# Mutating a nanobody against ribosomal protein uL29

The target is large ribosomal subunit protein uL29 from Sulfolobaceae.

Target sequence: MPLEVDELRKMDLKQLKERLNELEMQLLKLRVESRMGTLKNTASIKNTRKDIARILTVIGEKSKKEAKK

Starting nanobody, numbered sequentially rather than by an antibody scheme: QVQLQESGGGLVQAGGSLRLSCTTSGRTFSIIPISWFRQAPGEEREFVGAITWRFGSTYYADSVKGRFTISRDNAKNTFYLQMNSLKTEDTAVYYCAAFAPSLGDDGEDDYDYWGQGTQVTVSS

The predicted pose of the binder on its target:
Amino acid sequence: MPLEVDELRKMDLKQLKERLNELEMQLLKLRVESRMGTLKNTASIKNTRKDIARILTVIGEKSKKEAKK
Amino acid sequence: QVQLQESGGGLVQAGGSLRLSCTTSGRTFSIIPISWFRQAPGEEREFVGAITWRFGSTYYADSVKGRFTISRDNAKNTFYLQMNSLKTEDTAVYYCAAFAPSLGDDGEDDYDYWGQGTQVTVSS
Repeated sequence: MPLEVDELRKMDLKQLKERLNELEMQLLKLRVESRMGTLKNTASIKNTRKDIARILTVIGEKSKKEAKK
Repeated sequence: QVQLQESGGGLVQAGGSLRLSCTTSGRTFSIIPISWFRQAPGEEREFVGAITWRFGSTYYADSVKGRFTISRDNAKNTFYLQMNSLKTEDTAVYYCAAFAPSLGDDGEDDYDYWGQGTQVTVSS
């Protein structure tokens, strides 16, 4: 199930980075399962990648707005 | 592309400790996710543990949890597998693998790189 960008925009950078860490660990586990031949749902890798991309987009937006010159 | 080289394997007595190294080369990036696998003769390849590339979070197979620790030294482009309380069933060729980030522009997302392996033999 894809993450909603509007929900992500409600999160602060700390929360977003924690969620990103969880998803990157999830992706790593899925890739390991794939290499071991135990992955049942191959779409989960693609879906997890998409969620990571969404979070990175929101992190980039918030970092720009919170950055000082 | 990434090249991986394992080292540190050898013969060790049961109950002993050994530290494996995985040195990355061919790229200057220090944030490469590394997974450790092992394969005993006549067995299928078994996942051992992994470290994420961005945050350095670790994940271990149940068979090694509490005994093995993965760490990294970004300045040396090196990842470590510290193996404590070794058992004879830990005997295997140990491989490091890199799953390159998939944040590229297209479908060329998955670069799987494997080292040549290093033999670990645990004697009783």

Every structure and binding effect described here is a computational prediction, not a measurement.

1. Is the binder mutation p.Phe55Asp expected to bring about stronger binding than that of the starting design? Prediction: No, binding weakens. In the binder's CDR2, Phe55 lies against target Lys17, Leu20 and Asn21. The mutant cannot be placed reliably on the target, so its contacts are unknown, but a small charged side chain is probably a poor substitute for a ring covering leucine.

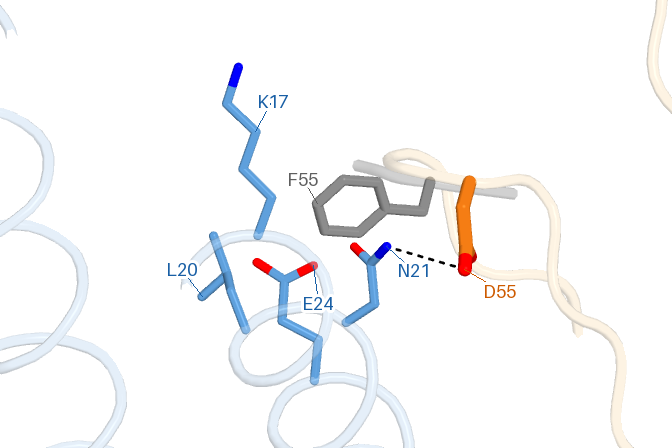
The p.Phe55Asp site, with the old side chain gray, the new one orange, and target Lys17, Leu20, Asn21 and Glu24 blue. Here and below, any dashes link polar atoms that lie close in one sampled model; the text counts only contacts that most of the models share.

2. In which direction, if any, does predicted binding move with p.Thr52Leu and p.Ser102Gln? Prediction: Neither way, to any real extent. In CDR2, binder Thr52 touches target Met25, while leucine also reaches Glu24 and Leu28. In CDR3, binder Ser102 grazes target Arg49, while glutamine rests on Glu24 and Leu27. Extra contacts evidently need not make a better design, and neither mutation is kept.

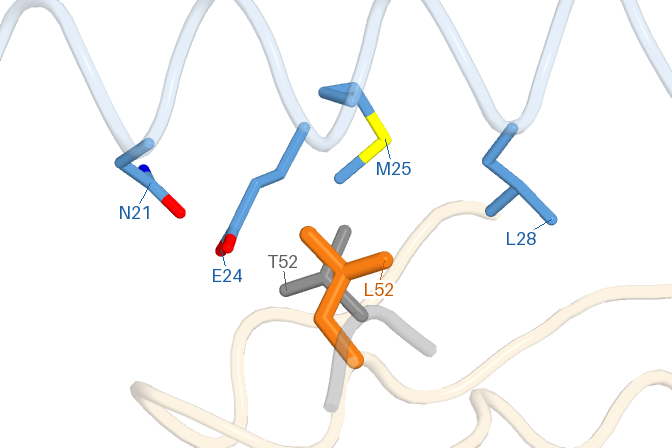
The p.Thr52Leu site with target Asn21, Glu24, Met25 and Leu28.

3. Is the mutant with p.Thr52His and p.Arg54Ser expected to outperform the running best at binding? Prediction: No, it underperforms by a wide margin. Binder Thr52 touches target Met25, and binder Arg54 lies along target Leu20 and Glu24, forming a salt bridge with the latter. The mutant yields no trustworthy model. Losing the charge pair may hurt, as may crowding by histidine, but the two cannot be separated.

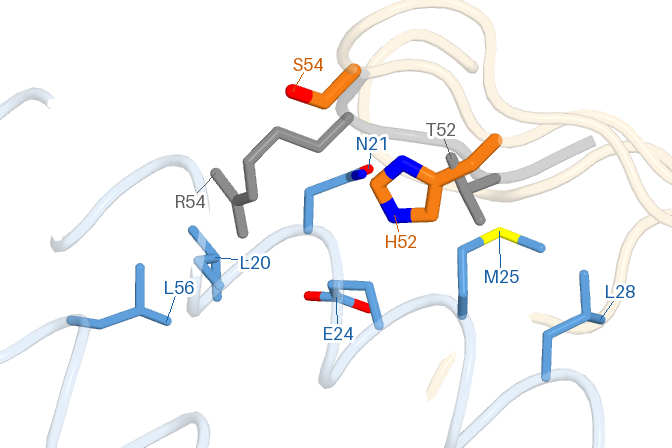
The p.Thr52His and p.Arg54Ser sites with target Leu20, Asn21, Glu24, Met25, Leu28 and Leu56.

4. Does the p.Asp109Lys mutant retain less predicted affinity than the running best? Prediction: No, it retains about the same. Asp109 in the binder's CDR3 forms a salt bridge with target Arg49. Lysine finds no lasting partner, and binder Phe37 also loses touch with target Val32. Since even charge reversal is tolerated, this bridge seems dispensable. The starting design remains the running best.

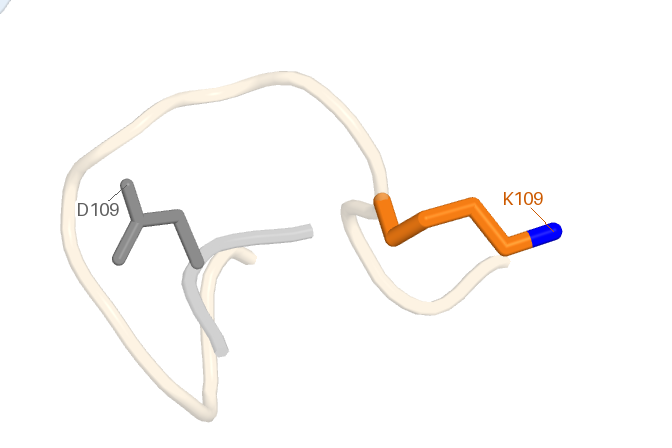
The p.Asp109Lys site, with the old binder laid onto the new pose and no target residue close enough to draw.

5. How is the p.Phe55Asn mutant expected to bind compared with the running best? Prediction: It binds more weakly. The ring that covers target Lys17, Leu20 and Asn21 is again removed, and again no dependable placement emerges. Asparagine resembles aspartate without the charge, so the shared problem is probably the loss of a large nonpolar surface.

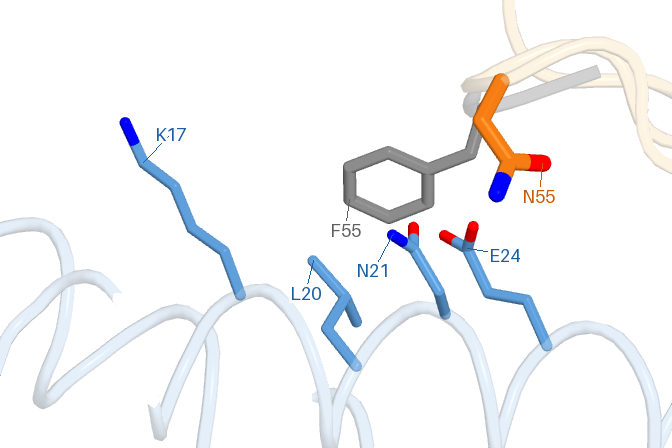
The p.Phe55Asn site with target Lys17, Leu20, Asn21 and Glu24.

6. Does p.Pro33Ala bring about stronger modelled binding than that of the running best? Prediction: Yes, stronger binding results. Pro33 in the binder's CDR1 has no consistent contact, whereas alanine sits against target Leu28. Elsewhere, binder Ser102 gains a backbone hydrogen bond to target Arg49, and binder Phe37 leaves target Val32 and Met36. Removing proline's rigid ring may let the loop settle against the helix. This mutation is carried forward.

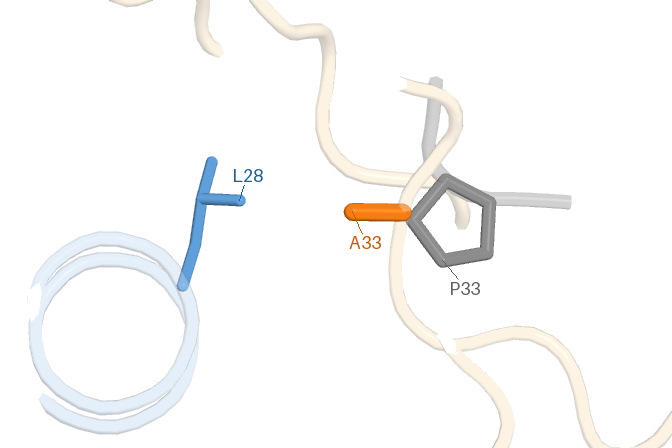
The p.Pro33Ala site with target Leu28.

7. Which way, if at all, does predicted binding change with p.Arg54Met and p.Phe99Asp? Prediction: Downward; binding deteriorates. Binder residue 54 gives up target Leu20 and the Glu24 salt bridge, touching Lys17 instead. In CDR3, aspartate keeps Phe99's contact with target Arg31 and adds salt bridges to Arg31 and Arg49. The binder shifts: its Pro101 and Asp105 engage target Arg49, while its Ser102 and Asp110 lose their bonds to that residue. The new charge pairs apparently fail to repay the losses, though neither mutation can be blamed alone.

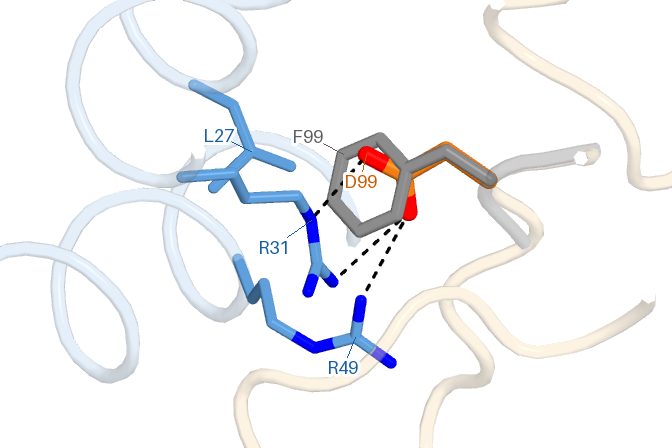
The p.Phe99Asp site with target Leu27, Arg31 and Arg49, the old binder laid onto the new pose.

8. Is the mutant with p.Pro101Ile and p.Tyr111Lys expected to outperform the running best at binding? Prediction: Yes, it outperforms. In the binder's CDR3, Pro101 only brushes target Arg49, while isoleucine presses against both Leu27 and Arg49. Binder Tyr111 hardly meets target Arg31, but Lys111 makes a backbone hydrogen bond to it, as binder Ala100 now does. Better nonpolar packing and a better seated backbone could each contribute. Both mutations join the running best.

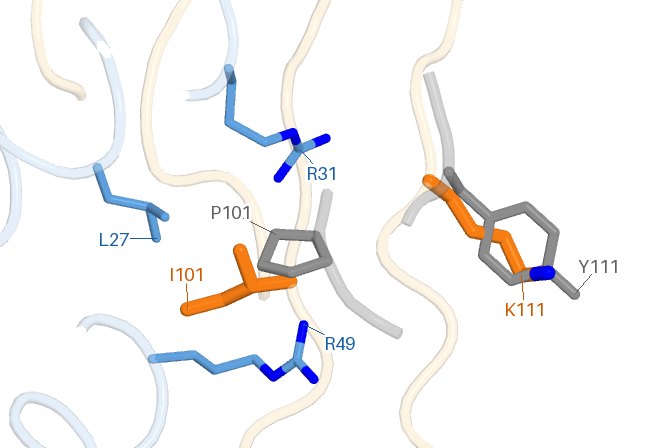
The p.Pro101Ile and p.Tyr111Lys sites with target Leu27, Arg31 and Arg49.

9. Does the mutant with p.Phe55Thr and p.Ile101Gln retain less predicted affinity than the running best? Prediction: Yes, it retains less. Threonine abandons target Lys17 and Leu20 and merely skims Asn21 and Glu24. Glutamine keeps target Arg49 but loses Leu27. Binder Arg54 replaces Ser57 in hydrogen bonding to target Asn21, and binder Thr52 leaves target Met25. Each mutation withdraws nonpolar contact from a target leucine, a plausible cost in either place.

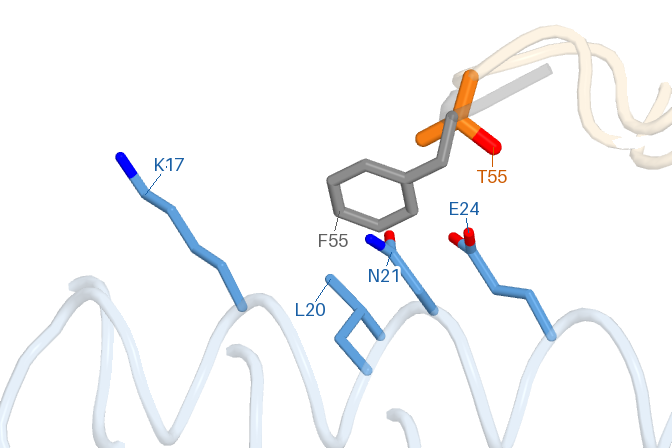
The p.Phe55Thr site with target Lys17, Leu20, Asn21 and Glu24.

10. How is the p.Ile32Leu mutant expected to bind relative to the running best? Prediction: It binds more tightly. Ile32 in the binder's CDR1 touches only target Leu27, whereas leucine spans Glu24, Leu27 and Leu28. Binder Tyr59 also reaches target Leu28, although binder Thr52 loses target Met25. The two side chains are isomers, so shape is the likely reason: branching farther from the backbone seems to suit these neighbouring helical turns. The mutation is kept.

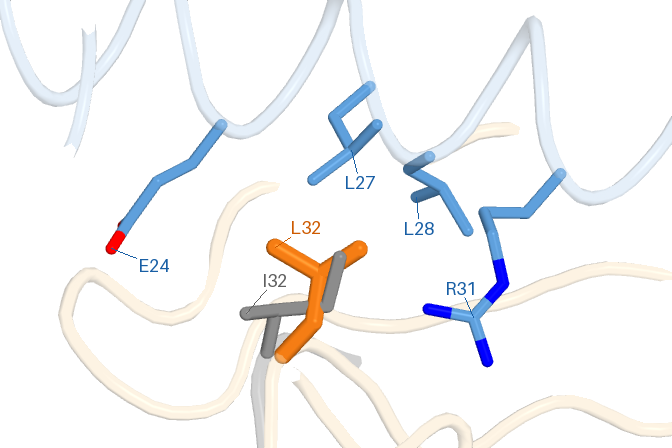
The p.Ile32Leu site with target Glu24, Leu27, Leu28 and Arg31.

11. Do p.Leu32Gln and p.Ile101Phe bring about stronger modelled binding than that of the running best? Prediction: No, binding weakens. Glutamine keeps target Leu27 and hydrogen bonds to the backbone of Glu24, but both it and binder Tyr59 lose target Leu28. Binder Ile101 nestles against target Leu27, Arg49 and Ile52, whereas phenylalanine only grazes Glu24 and Arg31. Binder Phe99 gains target Val32 and Arg35, apparently without making up the difference. Polarity at 32, bulk at 101, or both may be responsible.

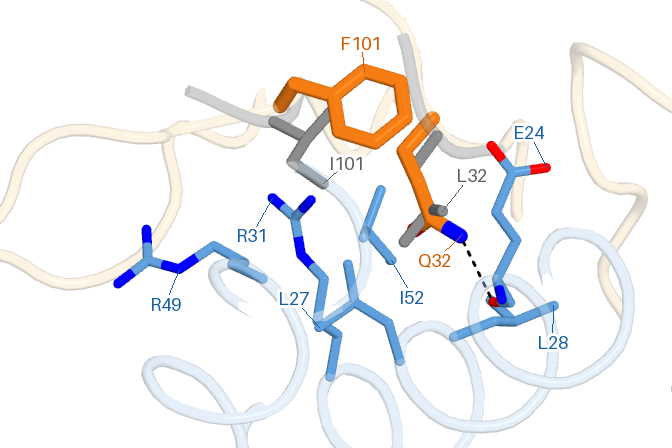
The p.Leu32Gln and p.Ile101Phe sites with target Glu24, Leu27, Leu28, Arg31, Arg49 and Ile52.

12. In which direction, if any, do p.Leu32Ile and p.Ala100Gly move predicted binding? Prediction: Downward; binding deteriorates. Binder residue 32 retreats from target Glu24 and Leu28 to Leu27 alone, and binder Tyr59 loses target Leu28 too. Glycine preserves alanine's backbone hydrogen bond to target Arg31. Undoing the gain of mutant 10 is the simplest explanation, although glycine's flexibility may also matter.

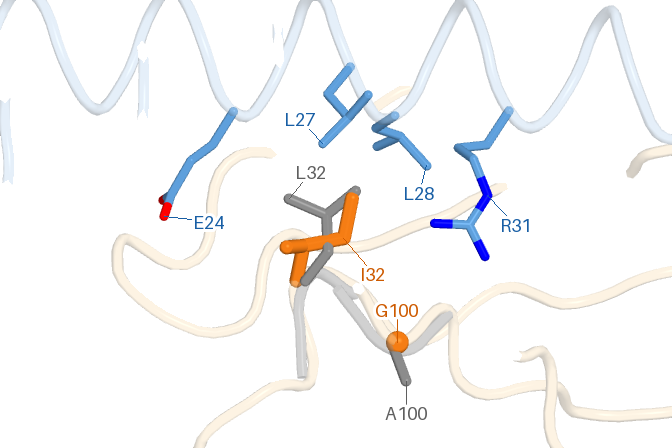
The p.Leu32Ile and p.Ala100Gly sites with target Glu24, Leu27, Leu28 and Arg31.

13. Is the mutant with p.Leu32Lys and p.Asp112Glu expected to outperform the running best at binding? Prediction: No, it underperforms severely. Lysine holds none of leucine's contacts with target Glu24, Leu27 and Leu28. In CDR3, binder Asp112 forms salt bridges with target Arg31 and Arg35, while glutamate keeps only the second. Binder Tyr59 loses target Leu28, and binder Lys111 loses its bond to target Arg31. This mutant alone cannot tell us which change costs more.

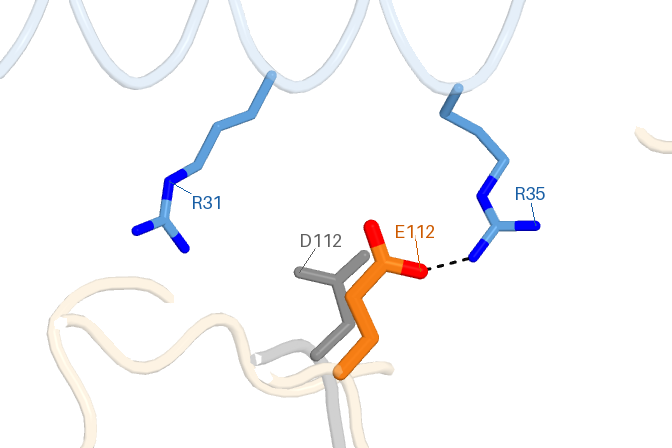
The p.Asp112Glu site with target Arg31 and Arg35.

14. Does the mutant with only p.Leu32Lys retain less predicted affinity than the running best? Prediction: Yes, far less. Lysine again makes no stable contact where leucine spans target Glu24, Leu27 and Leu28. The damage spreads, with binder Tyr59 losing target Leu28 and binder Ile101 losing target Leu27. This mutation suffices for a large drop, probably because a charged group is ill suited to the leucine pair, even with a glutamate nearby.

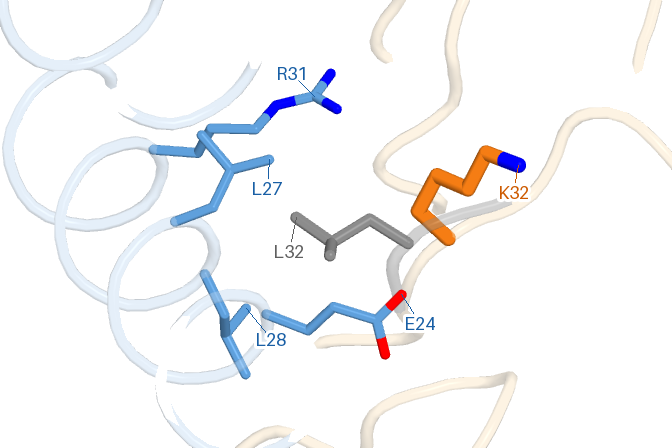
The p.Leu32Lys site with target Glu24, Leu27, Leu28 and Arg31.

15. How is the mutant with only p.Asp112Glu expected to bind compared with the running best? Prediction: It binds much as the running best does. The longer acid loses the salt bridge to target Arg31 but keeps the one to Arg35. Other binder residues still engage Arg31, which may explain the tolerance. The drop in mutant 13 thus appears to come mainly from lysine. Binder Asp112 stays.

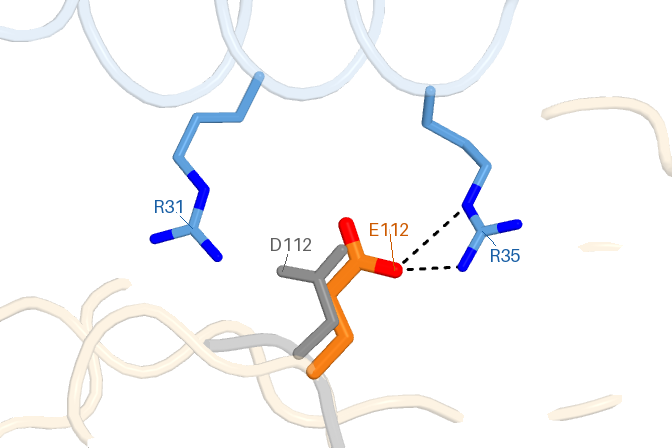
The p.Asp112Glu site with target Arg31 and Arg35.

16. Does p.Thr58Met bring about stronger modelled binding than that of the running best? Prediction: No; binding roughly matches it. At this CDR2 position, threonine and methionine alike make only glancing contact with target Met25. Added nonpolar surface presumably offers little when it finds nothing to cover, and the mutation is not kept.

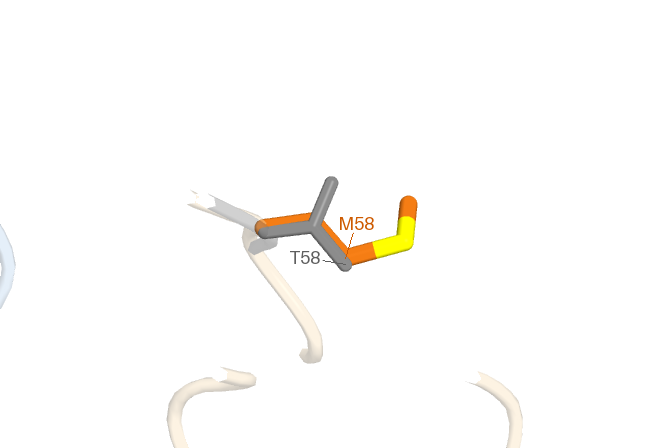
The p.Thr58Met site, with no target residue close enough to draw.

17. Which way, if at all, does predicted binding change with p.Lys111Val? Prediction: No appreciable change. Valine makes the same backbone hydrogen bond to target Arg31 as lysine, so the positive charge seems unnecessary. The gain in mutant 8 may therefore owe more to binder Ile101, or to removing tyrosine, than to lysine itself. Binder Lys111 stays.

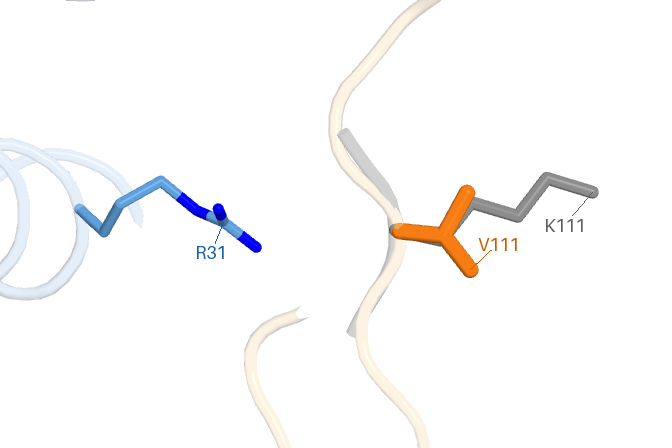
The p.Lys111Val site with target Arg31.

The overall best is mutant 10, which carries p.Ile32Leu, p.Pro33Ala, p.Pro101Ile and p.Tyr111Lys. It is predicted to bind far better than the starting design, and its interface is modelled with confidence.

Final sequence: QVQLQESGGGLVQAGGSLRLSCTTSGRTFSILAISWFRQAPGEEREFVGAITWRFGSTYYADSVKGRFTISRDNAKNTFYLQMNSLKTEDTAVYYCAAFAISLGDDGEDDKDYWGQGTQVTVSS

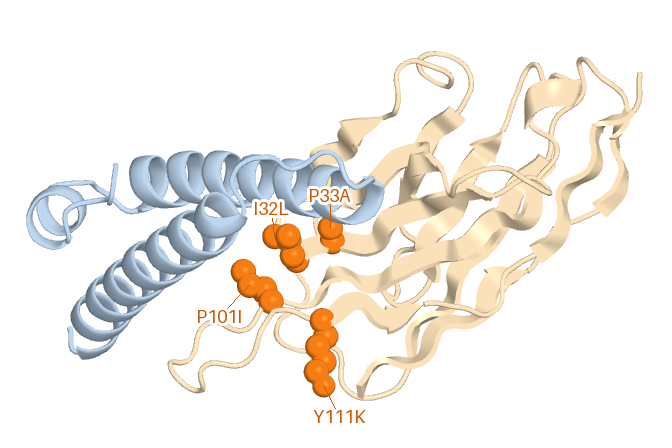
The whole final complex, with the target pale blue, the binder pale orange and the side chains that differ from the start as orange spheres.

What, then, does this target want from a binder? The predictions favor well fitted nonpolar side chains over its helical Leu27 and Leu28. On the binder, that means leucine at 32 and alanine rather than proline at 33, each supported by a single mutation. Isoleucine at 101, which also reaches target Arg49 and Ile52, looks favorable, though it is only ever changed alongside another position. Binder Phe55 supplies a ring over target Leu20. Binder Arg54, paired with target Glu24, and binder Phe99, against target Leu28 and Arg31, seem worth keeping, on the evidence of double mutants only.

Around target Arg31, Arg35 and Arg49, the favored model uses backbone hydrogen bonds from binder residues 100, 108 and 111 and salt bridges from binder Asp110 and Asp112. This region appears more forgiving, tolerating lysine at 109, valine at 111 and glutamate at 112.

The predictions argue most strongly against lysine at binder position 32, plainly against small polar residues at 55, and more tentatively against glutamine at 32 or 101 and phenylalanine at 101. They favor preserving the fit over the target's leucines above adding contacts or salt bridges for their own sake.